Interviewer: The target is an ACT domain-containing protein from Gudongella: MTKTLHAMVKNGPESLMRITGLMKRRGCEVKSLRLELDEDSSMSTLVITLGANDDEMDNIIMQMRRFQDVFQLIEKYN

The starting antibody Fv is: VH: DVQLQESGPSLVKPSQTLSLTCSVTGDSVSSRGWSWIRKFPGNRLEYMGYVLFDGFTLYNPSLKSRISITRDTSKNQYYLDLNSVTTEDTATYYCANFFSRYWGQGTLVTVSA VL: DIVLTQSPATLSVTPGNSVSLSCRASQSVSILLHWYQQKSHESPRLLIKYASTRVSGIPSRFSGSGSGTDFTLSINSVETEDFGMYFCQQFALESNTFGGGTKLEIK

This is the structural model for those sequences.
């Protein structure tokens, strides 16, 4: 399945390494990834589109919600 | 530097749609997230909603059935539409970027018969 | 819905003294809280992002602290230009709300 996630992330490069490491360990396909950086802080808006089977998708989302540097994770409808 | 300016009617009749425009200069409207905020008489601020750089929107639940935020990249503008207004929608309306660094000057909209 | 309660509603201070403004959230918002100043006939001015990060160009006499439910904006040695309204804003989860504000006025 394919799903788009929106998150607030702190320390962009470090967070991306952790997130993409999770994707690789789970065999998840990263279809697209984009950040909008906050000019005044170390925070960013992350939009990531993932491909995975249904069970792995749920596990990945659950693990991402537990990262200390991920503040808000919104699953896009559709 | 990014600059924002609100424009639209200053008077709207009850039951009509309030439509406002935010004109953006200094960056593309498609490269950032944008928001609408309003200030009621009595100094109460309300966050109305936002649109992110990919077009994803999130609206204040109290407005969800009435609000729409849209963009037009060719004009470098984004918009607020608020349907079925009442006198309780009288407020100063502000546009701002998602991270709240850049704000328009605000525009007062009065809803009156 | 997450309610932010700001106190006191009005704070009278003699210039040169220090003050603390309180913002309390009805449930945890982590560090997802901003502080704004708004003077009459002006747009809100962002002071502090994410509880404690001062925005570029904001005087160092402004500082923010707290996480979770209790947040403080501190102003050391208040200057006459600091008088006006102060608001906190949270954006945790899919919620986004402002506090009712604190009016800082000259004593």
């Amino acid at each position: 399945m394919t799903k788009t996630l929106h998150a607030m992330v702190k320390n962009g490069p470090e967070s991306l390494m952790r997130i993409t490491g999770l994707m690789k360990r789970r065999g998840c396909e990263v279809k697209s990834l984009r950040l909008e950086l906050d000019e005044d802080s170390s925070m960013s808006t992350l939009v990531i589109t993932l491909g995975a089977n249904d069970d792995e998708m749920d596990n990945i989302i659950m693990q991402m919600r537990r990262f200390q540097d991920v503040f808000q994770l919104i699953e896009k409808y559709n | 530097d990014v600059q924002l300016q609100e424009s639209g009617p200053s008077l709207v009749k009850p039951s009509q749609t309030l439509s406002l425009t935010c004109s953006v200069t200094g960056d593309s409207v498609s490269s950032r997230g944008w928001s609408w905020i309003r200030k009621f008489p009595g100094n109460r601020l309300e966050y109305m909603g936002y649109v992110l750089f990919d077009g994803f929107t999130l609206y204040n639940p109290s407005l969800k059935s009435r609000i729409s935020i849209t963009r037009d990249t060719s004009k470098n503008q984004y918009y607020l539409d608020l349907n079925s207004v009442t006198t309780e929608d009288t407020a100063t309306y502000y546009c701002a970027n998602f991270f709240s660094r850049y704000w328009g000057q605000g525009t007062l909209v009065t809803v009156s018969a | 819905d997450i309610v932010l309660t700001q106190s006191p509603a009005t704070l009278s201070v003699t210039p040169g003294n220090s003050v603390s403004l309180s913002c309390r959230a009805s449930q945890s918002v982590s560090i997802l809280l901003h502080w704004y100043q708004q003077k009459s006939h002006e747009s809100p001015r962002l002071l502090i992002k994410y509880a404690s990060t001062r925005v570029s160009g904001i005087p160092s006499r402004f500082s923010g602290s707290g996480s979770g439910t209790d947040f403080t904006l501190s102003i050391n040695s208040v200057e006459t230009e600091d008088f006006g309204m102060y608001f906190c804003q949270q954006f945790a989860l899919e919620s986004n709300t402002f506090g009712g504000g604190t009016k800082l006025e000259i004593k």

Designer: Every structure and binding outcome here is predicted, with nothing measured.

Interviewer: Numbering each chain sequentially, the first step puts lysine in place of heavy Arg32. What happens?

Designer: The mutation is predicted to be neutral, so the starting design remains the incumbent. Arginine forms a salt bridge with target Glu39, whereas lysine lies against target Glu36. That bridge seems dispensable.

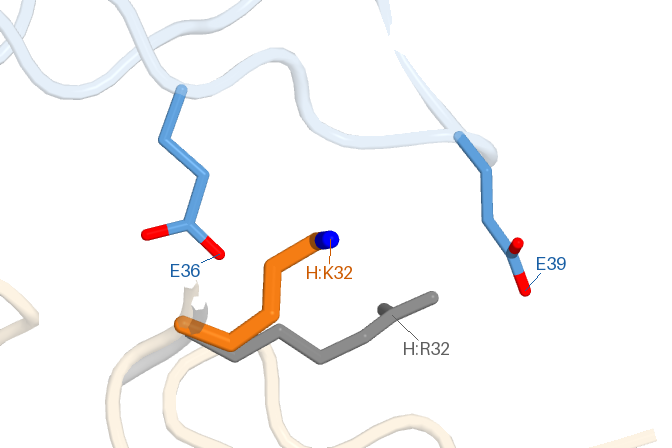
Lysine (orange) in place of heavy Arg32 (gray), with target Glu36 and Glu39 in blue. Here and below, any dashes link polar atoms that lie close in one sampled model; the text goes by what most predictions agree on, which may be fewer bonds.

Interviewer: What about methionine in place of heavy Arg32, with isoleucine in place of heavy Leu52?

Designer: Predicted binding is weaker. Methionine trades the salt bridge for contact with target Glu36 and Thr45. Isoleucine only grazes target His6, where leucine rested, and heavy Phe53 loses some packing. Either mutation could be responsible.

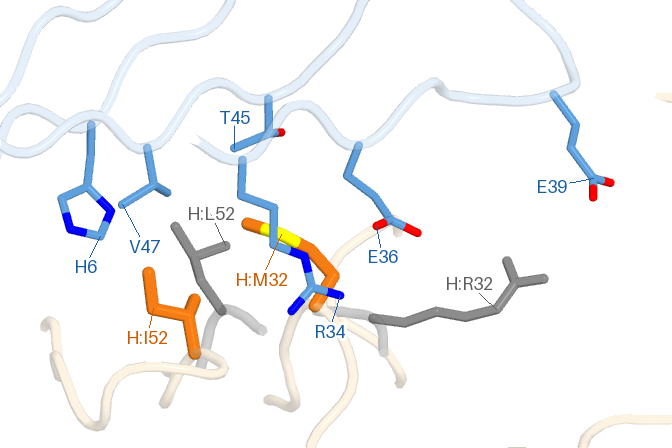
Methionine and isoleucine in place of heavy Arg32 and Leu52, with target His6, Glu36, Glu39 and Thr45.

Interviewer: And aspartate in place of heavy Phe53?

Designer: That is predicted to weaken binding greatly. The ring covers target Arg34, Leu35, Glu36, Thr45 and Val47, all on strands. The mutant cannot be placed reliably, but a small, charged side chain probably cannot replace such broad packing.

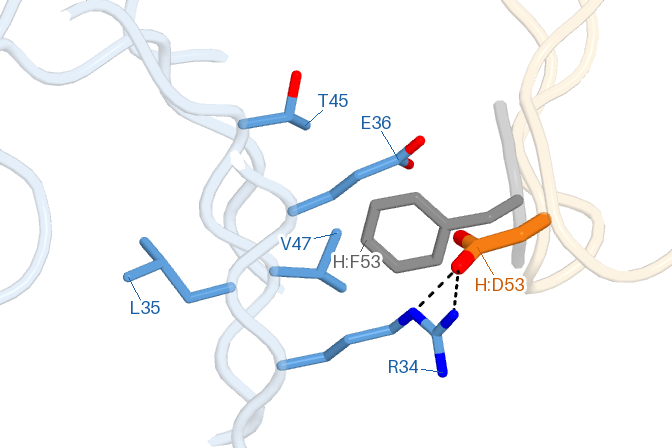
Aspartate in place of heavy Phe53, with target Arg34, Leu35, Glu36, Thr45 and Val47.

Interviewer: How does histidine in place of heavy Arg32 fare?

Designer: It is level with the incumbent by the score and is not kept. Histidine touches and hydrogen-bonds to target Glu36, perhaps offsetting the lost bridge to Glu39.

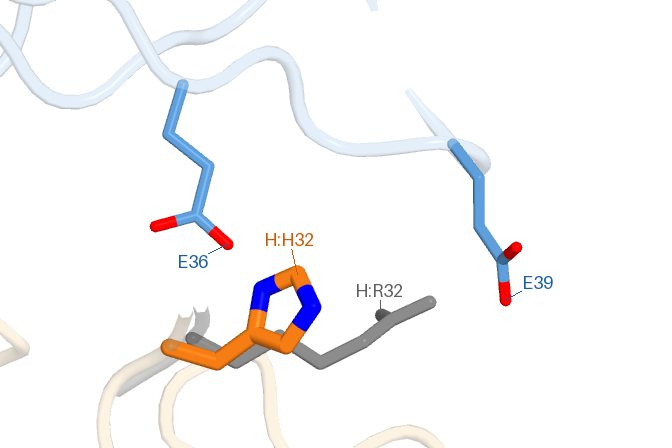
Histidine in place of heavy Arg32, with target Glu36 and Glu39.

Interviewer: Suppose lysine in place of heavy Arg32 comes with histidine in place of heavy Tyr102?

Designer: Predicted binding is about unchanged, and the incumbent stays. Lysine again shifts to target Glu36. Histidine loses tyrosine's packing against target Glu39 but preserves the hydrogen bond, which may be enough.

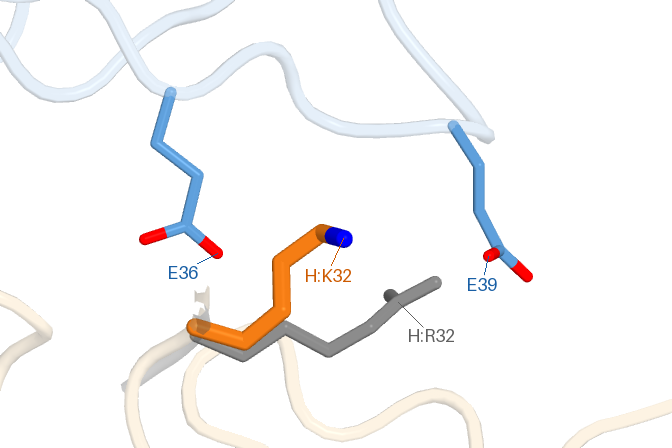
Lysine in place of heavy Arg32, with target Glu36 and Glu39.

Interviewer: What about alanine in place of heavy Phe56 and asparagine in place of heavy Phe99?

Designer: The pair is predicted to be neutral and is set aside. Heavy Phe56 lay against target His6, Ile74 and Lys76, while alanine just brushes His6. Heavy Phe99 covered target Glu36 through Asp38, while asparagine finds no lasting partner. Heavy Arg32 moves its salt bridge to target Glu36, but the contacts don't explain why losing both rings costs so little.

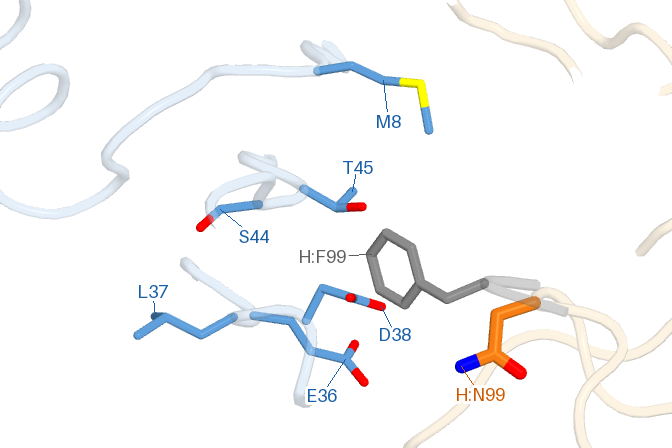
Asparagine in place of heavy Phe99, with target Glu36, Leu37 and Asp38.

Interviewer: And histidine in place of light Thr53?

Designer: Predicted binding hardly changes, so threonine stays. It only skims the target loop at Asp40 and Ser41. Histidine packs against both and hydrogen-bonds to the Asp40 backbone, so added contact need not bring a gain.

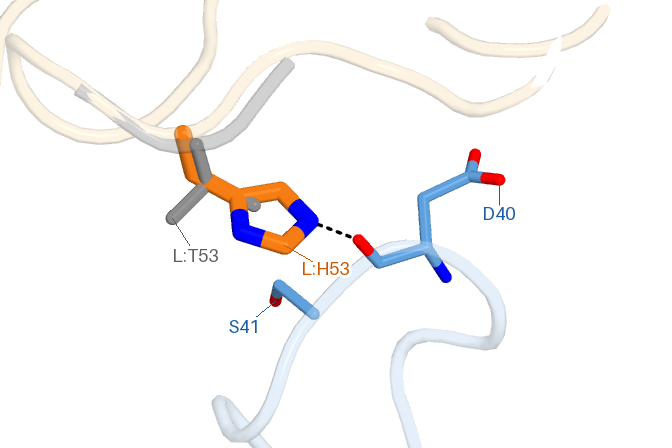
Histidine in place of light Thr53, with target Asp40 and Ser41.

Interviewer: What comes of aspartate in place of heavy Phe53 with asparagine in place of light Tyr50?

Designer: The pair is predicted to be strongly deleterious. It removes the heavy-chain ring from the target strands, along with a tyrosine that meets target Met8, Ser41 and Met43 and hydrogen-bonds to Asp38. No dependable binding geometry emerges. Aspartate alone already carries a large penalty, so asparagine's share is unknown.

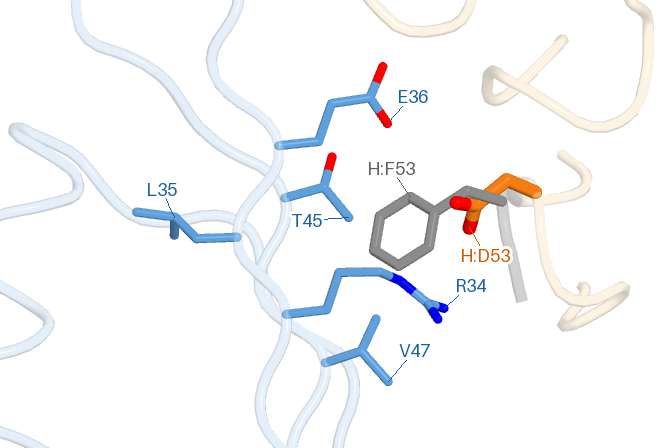
Aspartate in place of heavy Phe53, with target Arg34, Glu36, Thr45 and Val47.

Interviewer: Next is histidine in place of heavy Leu52, with alanine in place of heavy Phe99.

Designer: This is predicted to be neutral, leaving the incumbent unchanged. Histidine sits against target His6 as leucine did. Alanine gives up the ring's contacts, while new salt bridges, from heavy Arg32 to target Glu36 and heavy Arg101 to target Glu39, may compensate.

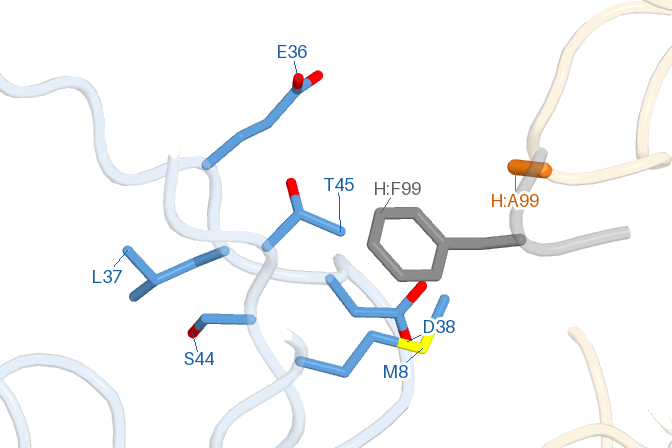
Alanine in place of heavy Phe99, with target Glu36, Leu37 and Asp38.

Interviewer: What does valine in place of light Glu94 do?

Designer: It is predicted to strengthen binding, and this design becomes the incumbent. Glutamate leaned on target Ile74, and valine reaches both Ile74 and Gln72. Nearby, light Leu93 gains contact with target Ala7 and Met8, and light Phe91 with Met8. A nonpolar side chain probably suits the isoleucine better than a carboxylate does, outweighing lost hydrogen bonds to target Asp38 and Gln72.

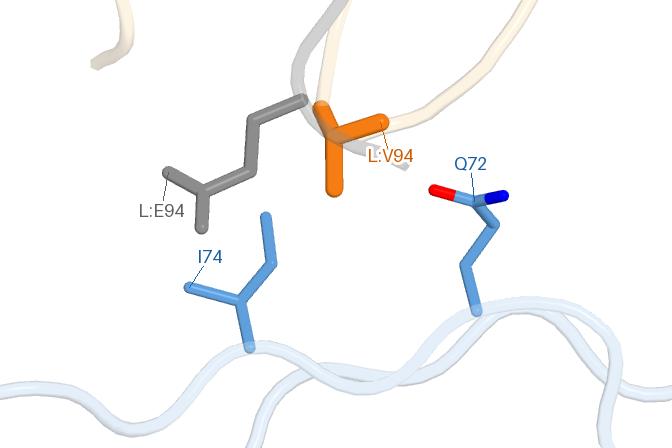
Valine in place of light Glu94, with target Gln72 and Ile74.

Interviewer: On that background, how about glutamate in place of heavy Asp54?

Designer: It is inferior by the score. Aspartate hydrogen-bonds to target His6 and touches Val47, whereas glutamate holds no stable contact. The charge is the same, so the extra methylene likely carries the carboxylate out of position.

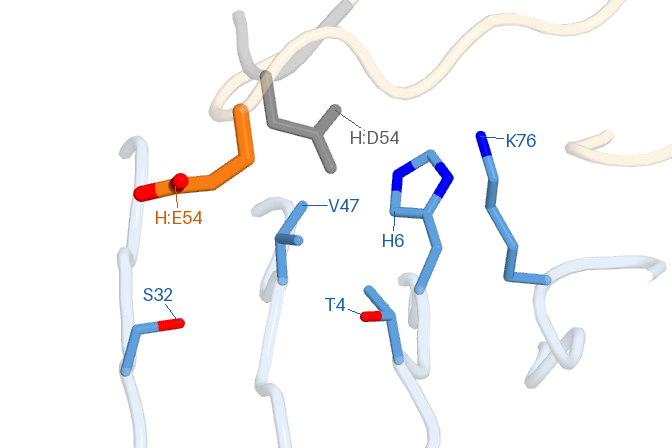
Glutamate in place of heavy Asp54, with target His6 and Val47.

Interviewer: And serine in place of light Tyr50?

Designer: Predicted binding is weaker. In the incumbent, tyrosine rests on target Ser41 and Met43, but serine scarcely reaches Met43. Heavy-chain salt bridges to target Glu39 and Asp40 also disappear, suggesting that the ring helps seat this loop.

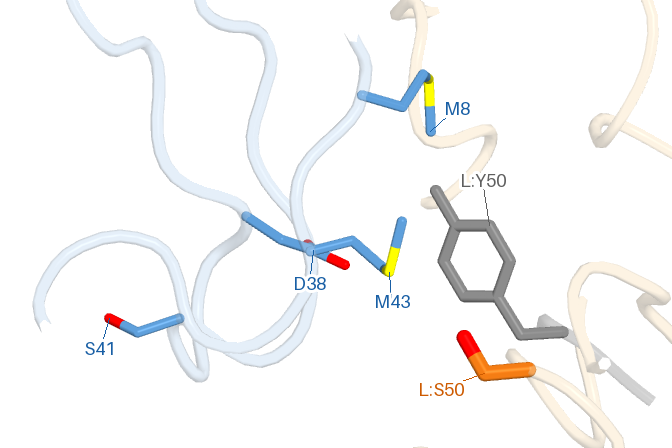
Serine in place of light Tyr50, with target Met8, Asp38, Ser41 and Met43.

Interviewer: What about tryptophan in place of heavy Phe53?

Designer: The mutation is predicted to be deleterious. Tryptophan retains most of phenylalanine's contacts but loses target Leu35, and heavy Gly33 loses its backbone hydrogen bond to target Glu36. The larger ring seems to fit less well, though it costs less than aspartate did.

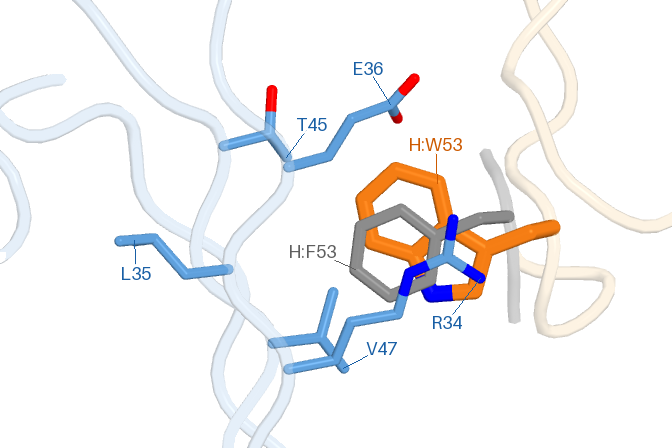
Tryptophan in place of heavy Phe53, with target Arg34, Leu35, Glu36, Thr45 and Val47.

Interviewer: And tyrosine in place of heavy Phe98?

Designer: Predicted binding is much weaker. Both rings touch target Met8, but light Leu93 loses its hold on target Ala7 and Met8. The added hydroxyl may be hard to accommodate near the methionine, although the contacts don't fully explain so large a drop.

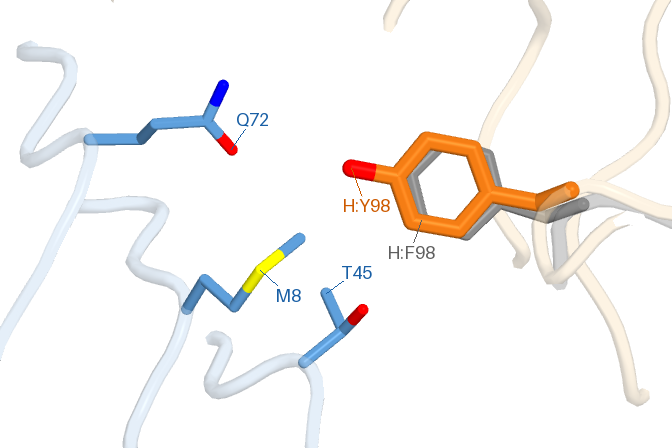
Tyrosine in place of heavy Phe98, with target Met8, Thr45 and Gln72.

Interviewer: The next step has lysine in place of heavy Arg101 and glycine in place of light Ala92.

Designer: Together they are predicted to be beneficial, and both join the incumbent. Arginine formed a salt bridge with target Asp40, while lysine bridges both Glu39 and Asp40. Glycine largely gives up alanine's contact with target Gln72. Light Tyr50 regains its hydrogen bond to target Asp38, and light Lys49 swaps its bridge to target Asp40 for a hydrogen bond to the Glu39 backbone. Better charge pairing or a more flexible backbone could be the reason, since neither mutation appears alone.

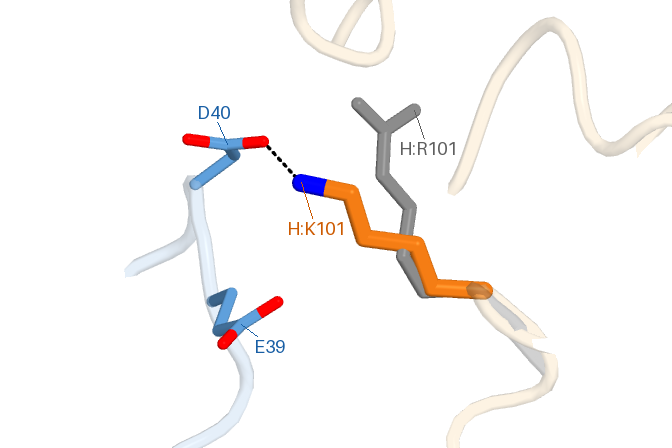
Lysine in place of heavy Arg101, with target Glu39 and Asp40.

Interviewer: What follows from leucine in place of heavy Phe99 and phenylalanine in place of light Tyr50?

Designer: They are predicted to weaken binding sharply. Leucine keeps contact with target Asp38 but loses Glu36 and Ser44. Phenylalanine still meets target Met8, Ser41 and Met43 but lacks the hydroxyl that bonded to Asp38. Heavy Arg32 and Gly33 lose contacts too. Earlier designs tolerated losing heavy Phe99 or that hydrogen bond, so neither loss clearly accounts for this.

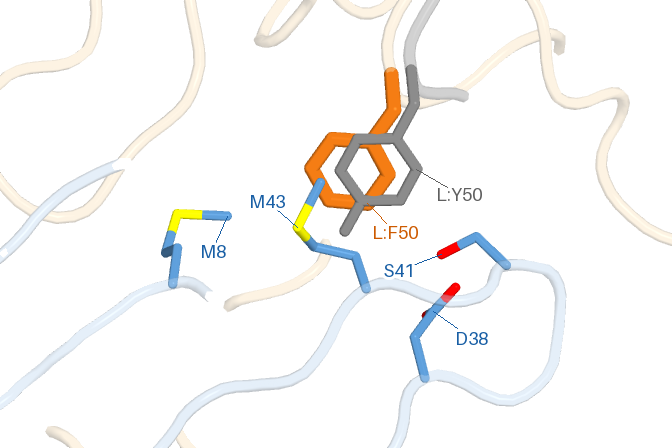
Phenylalanine in place of light Tyr50, with target Met8, Asp38, Ser41 and Met43.

Interviewer: And tyrosine in place of heavy Leu58, with phenylalanine in place of light Leu93?

Designer: That design is inferior to the incumbent by the score. Heavy Leu58 only grazed target Ile74, and tyrosine finds no consistent contact. Phenylalanine keeps light Leu93's contacts and adds target Thr45, but light Val94 loses its packing and backbone hydrogen bond with target Gln72. The ring may displace its neighbor, though either mutation could matter.

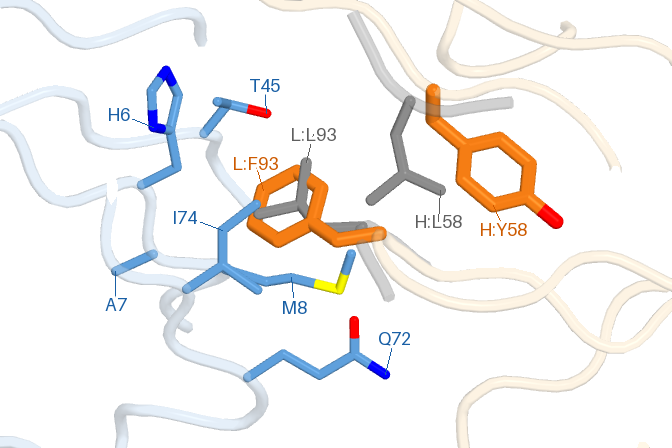
Phenylalanine in place of light Leu93 and tyrosine in place of heavy Leu58, with target Met8, Thr45, Gln72 and Ile74.

Interviewer: Which design comes out best overall?

Designer: The one with valine in place of light Glu94, glycine in place of light Ala92 and lysine in place of heavy Arg101. Its predicted binding is far stronger than at the start, and its interface is confidently modelled: VH: DVQLQESGPSLVKPSQTLSLTCSVTGDSVSSRGWSWIRKFPGNRLEYMGYVLFDGFTLYNPSLKSRISITRDTSKNQYYLDLNSVTTEDTATYYCANFFSKYWGQGTLVTVSA VL: DIVLTQSPATLSVTPGNSVSLSCRASQSVSILLHWYQQKSHESPRLLIKYASTRVSGIPSRFSGSGSGTDFTLSINSVETEDFGMYFCQQFGLVSNTFGGGTKLEIK

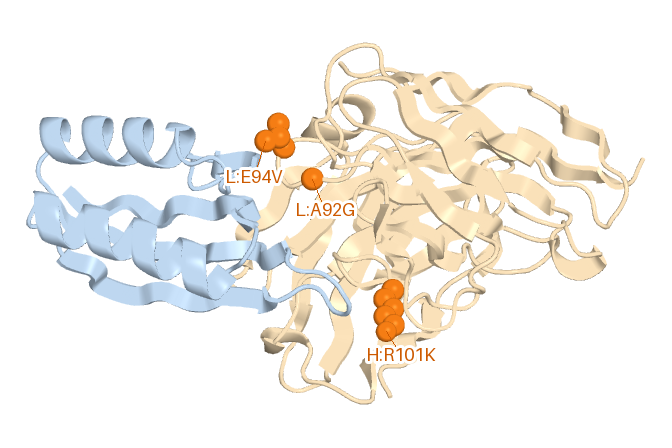
The final complex, with the target pale blue, the binder pale orange and the changed side chains as orange spheres.

Interviewer: So what does this target want from a binder?

Designer: Along the target strands, the predictions favor closely fitted side chains: phenylalanine at heavy 53, a short aspartate at heavy 54 for target His6, and nonpolar valine at light 94 beside target Ile74, with light Leu93 next door. At the acidic target loop, Asp38 to Asp40, they favor tyrosine at light 50 and a positive lysine at heavy 101, the latter seen only alongside glycine at light 92.

Heavy 32 accepts lysine or histidine, and heavy 56 and 99 tolerate smaller residues in some combinations. The predictions argue against aspartate or tryptophan at heavy 53, a longer acid at heavy 54, a hydroxyl on heavy Phe98, and shrinking light Tyr50 to serine.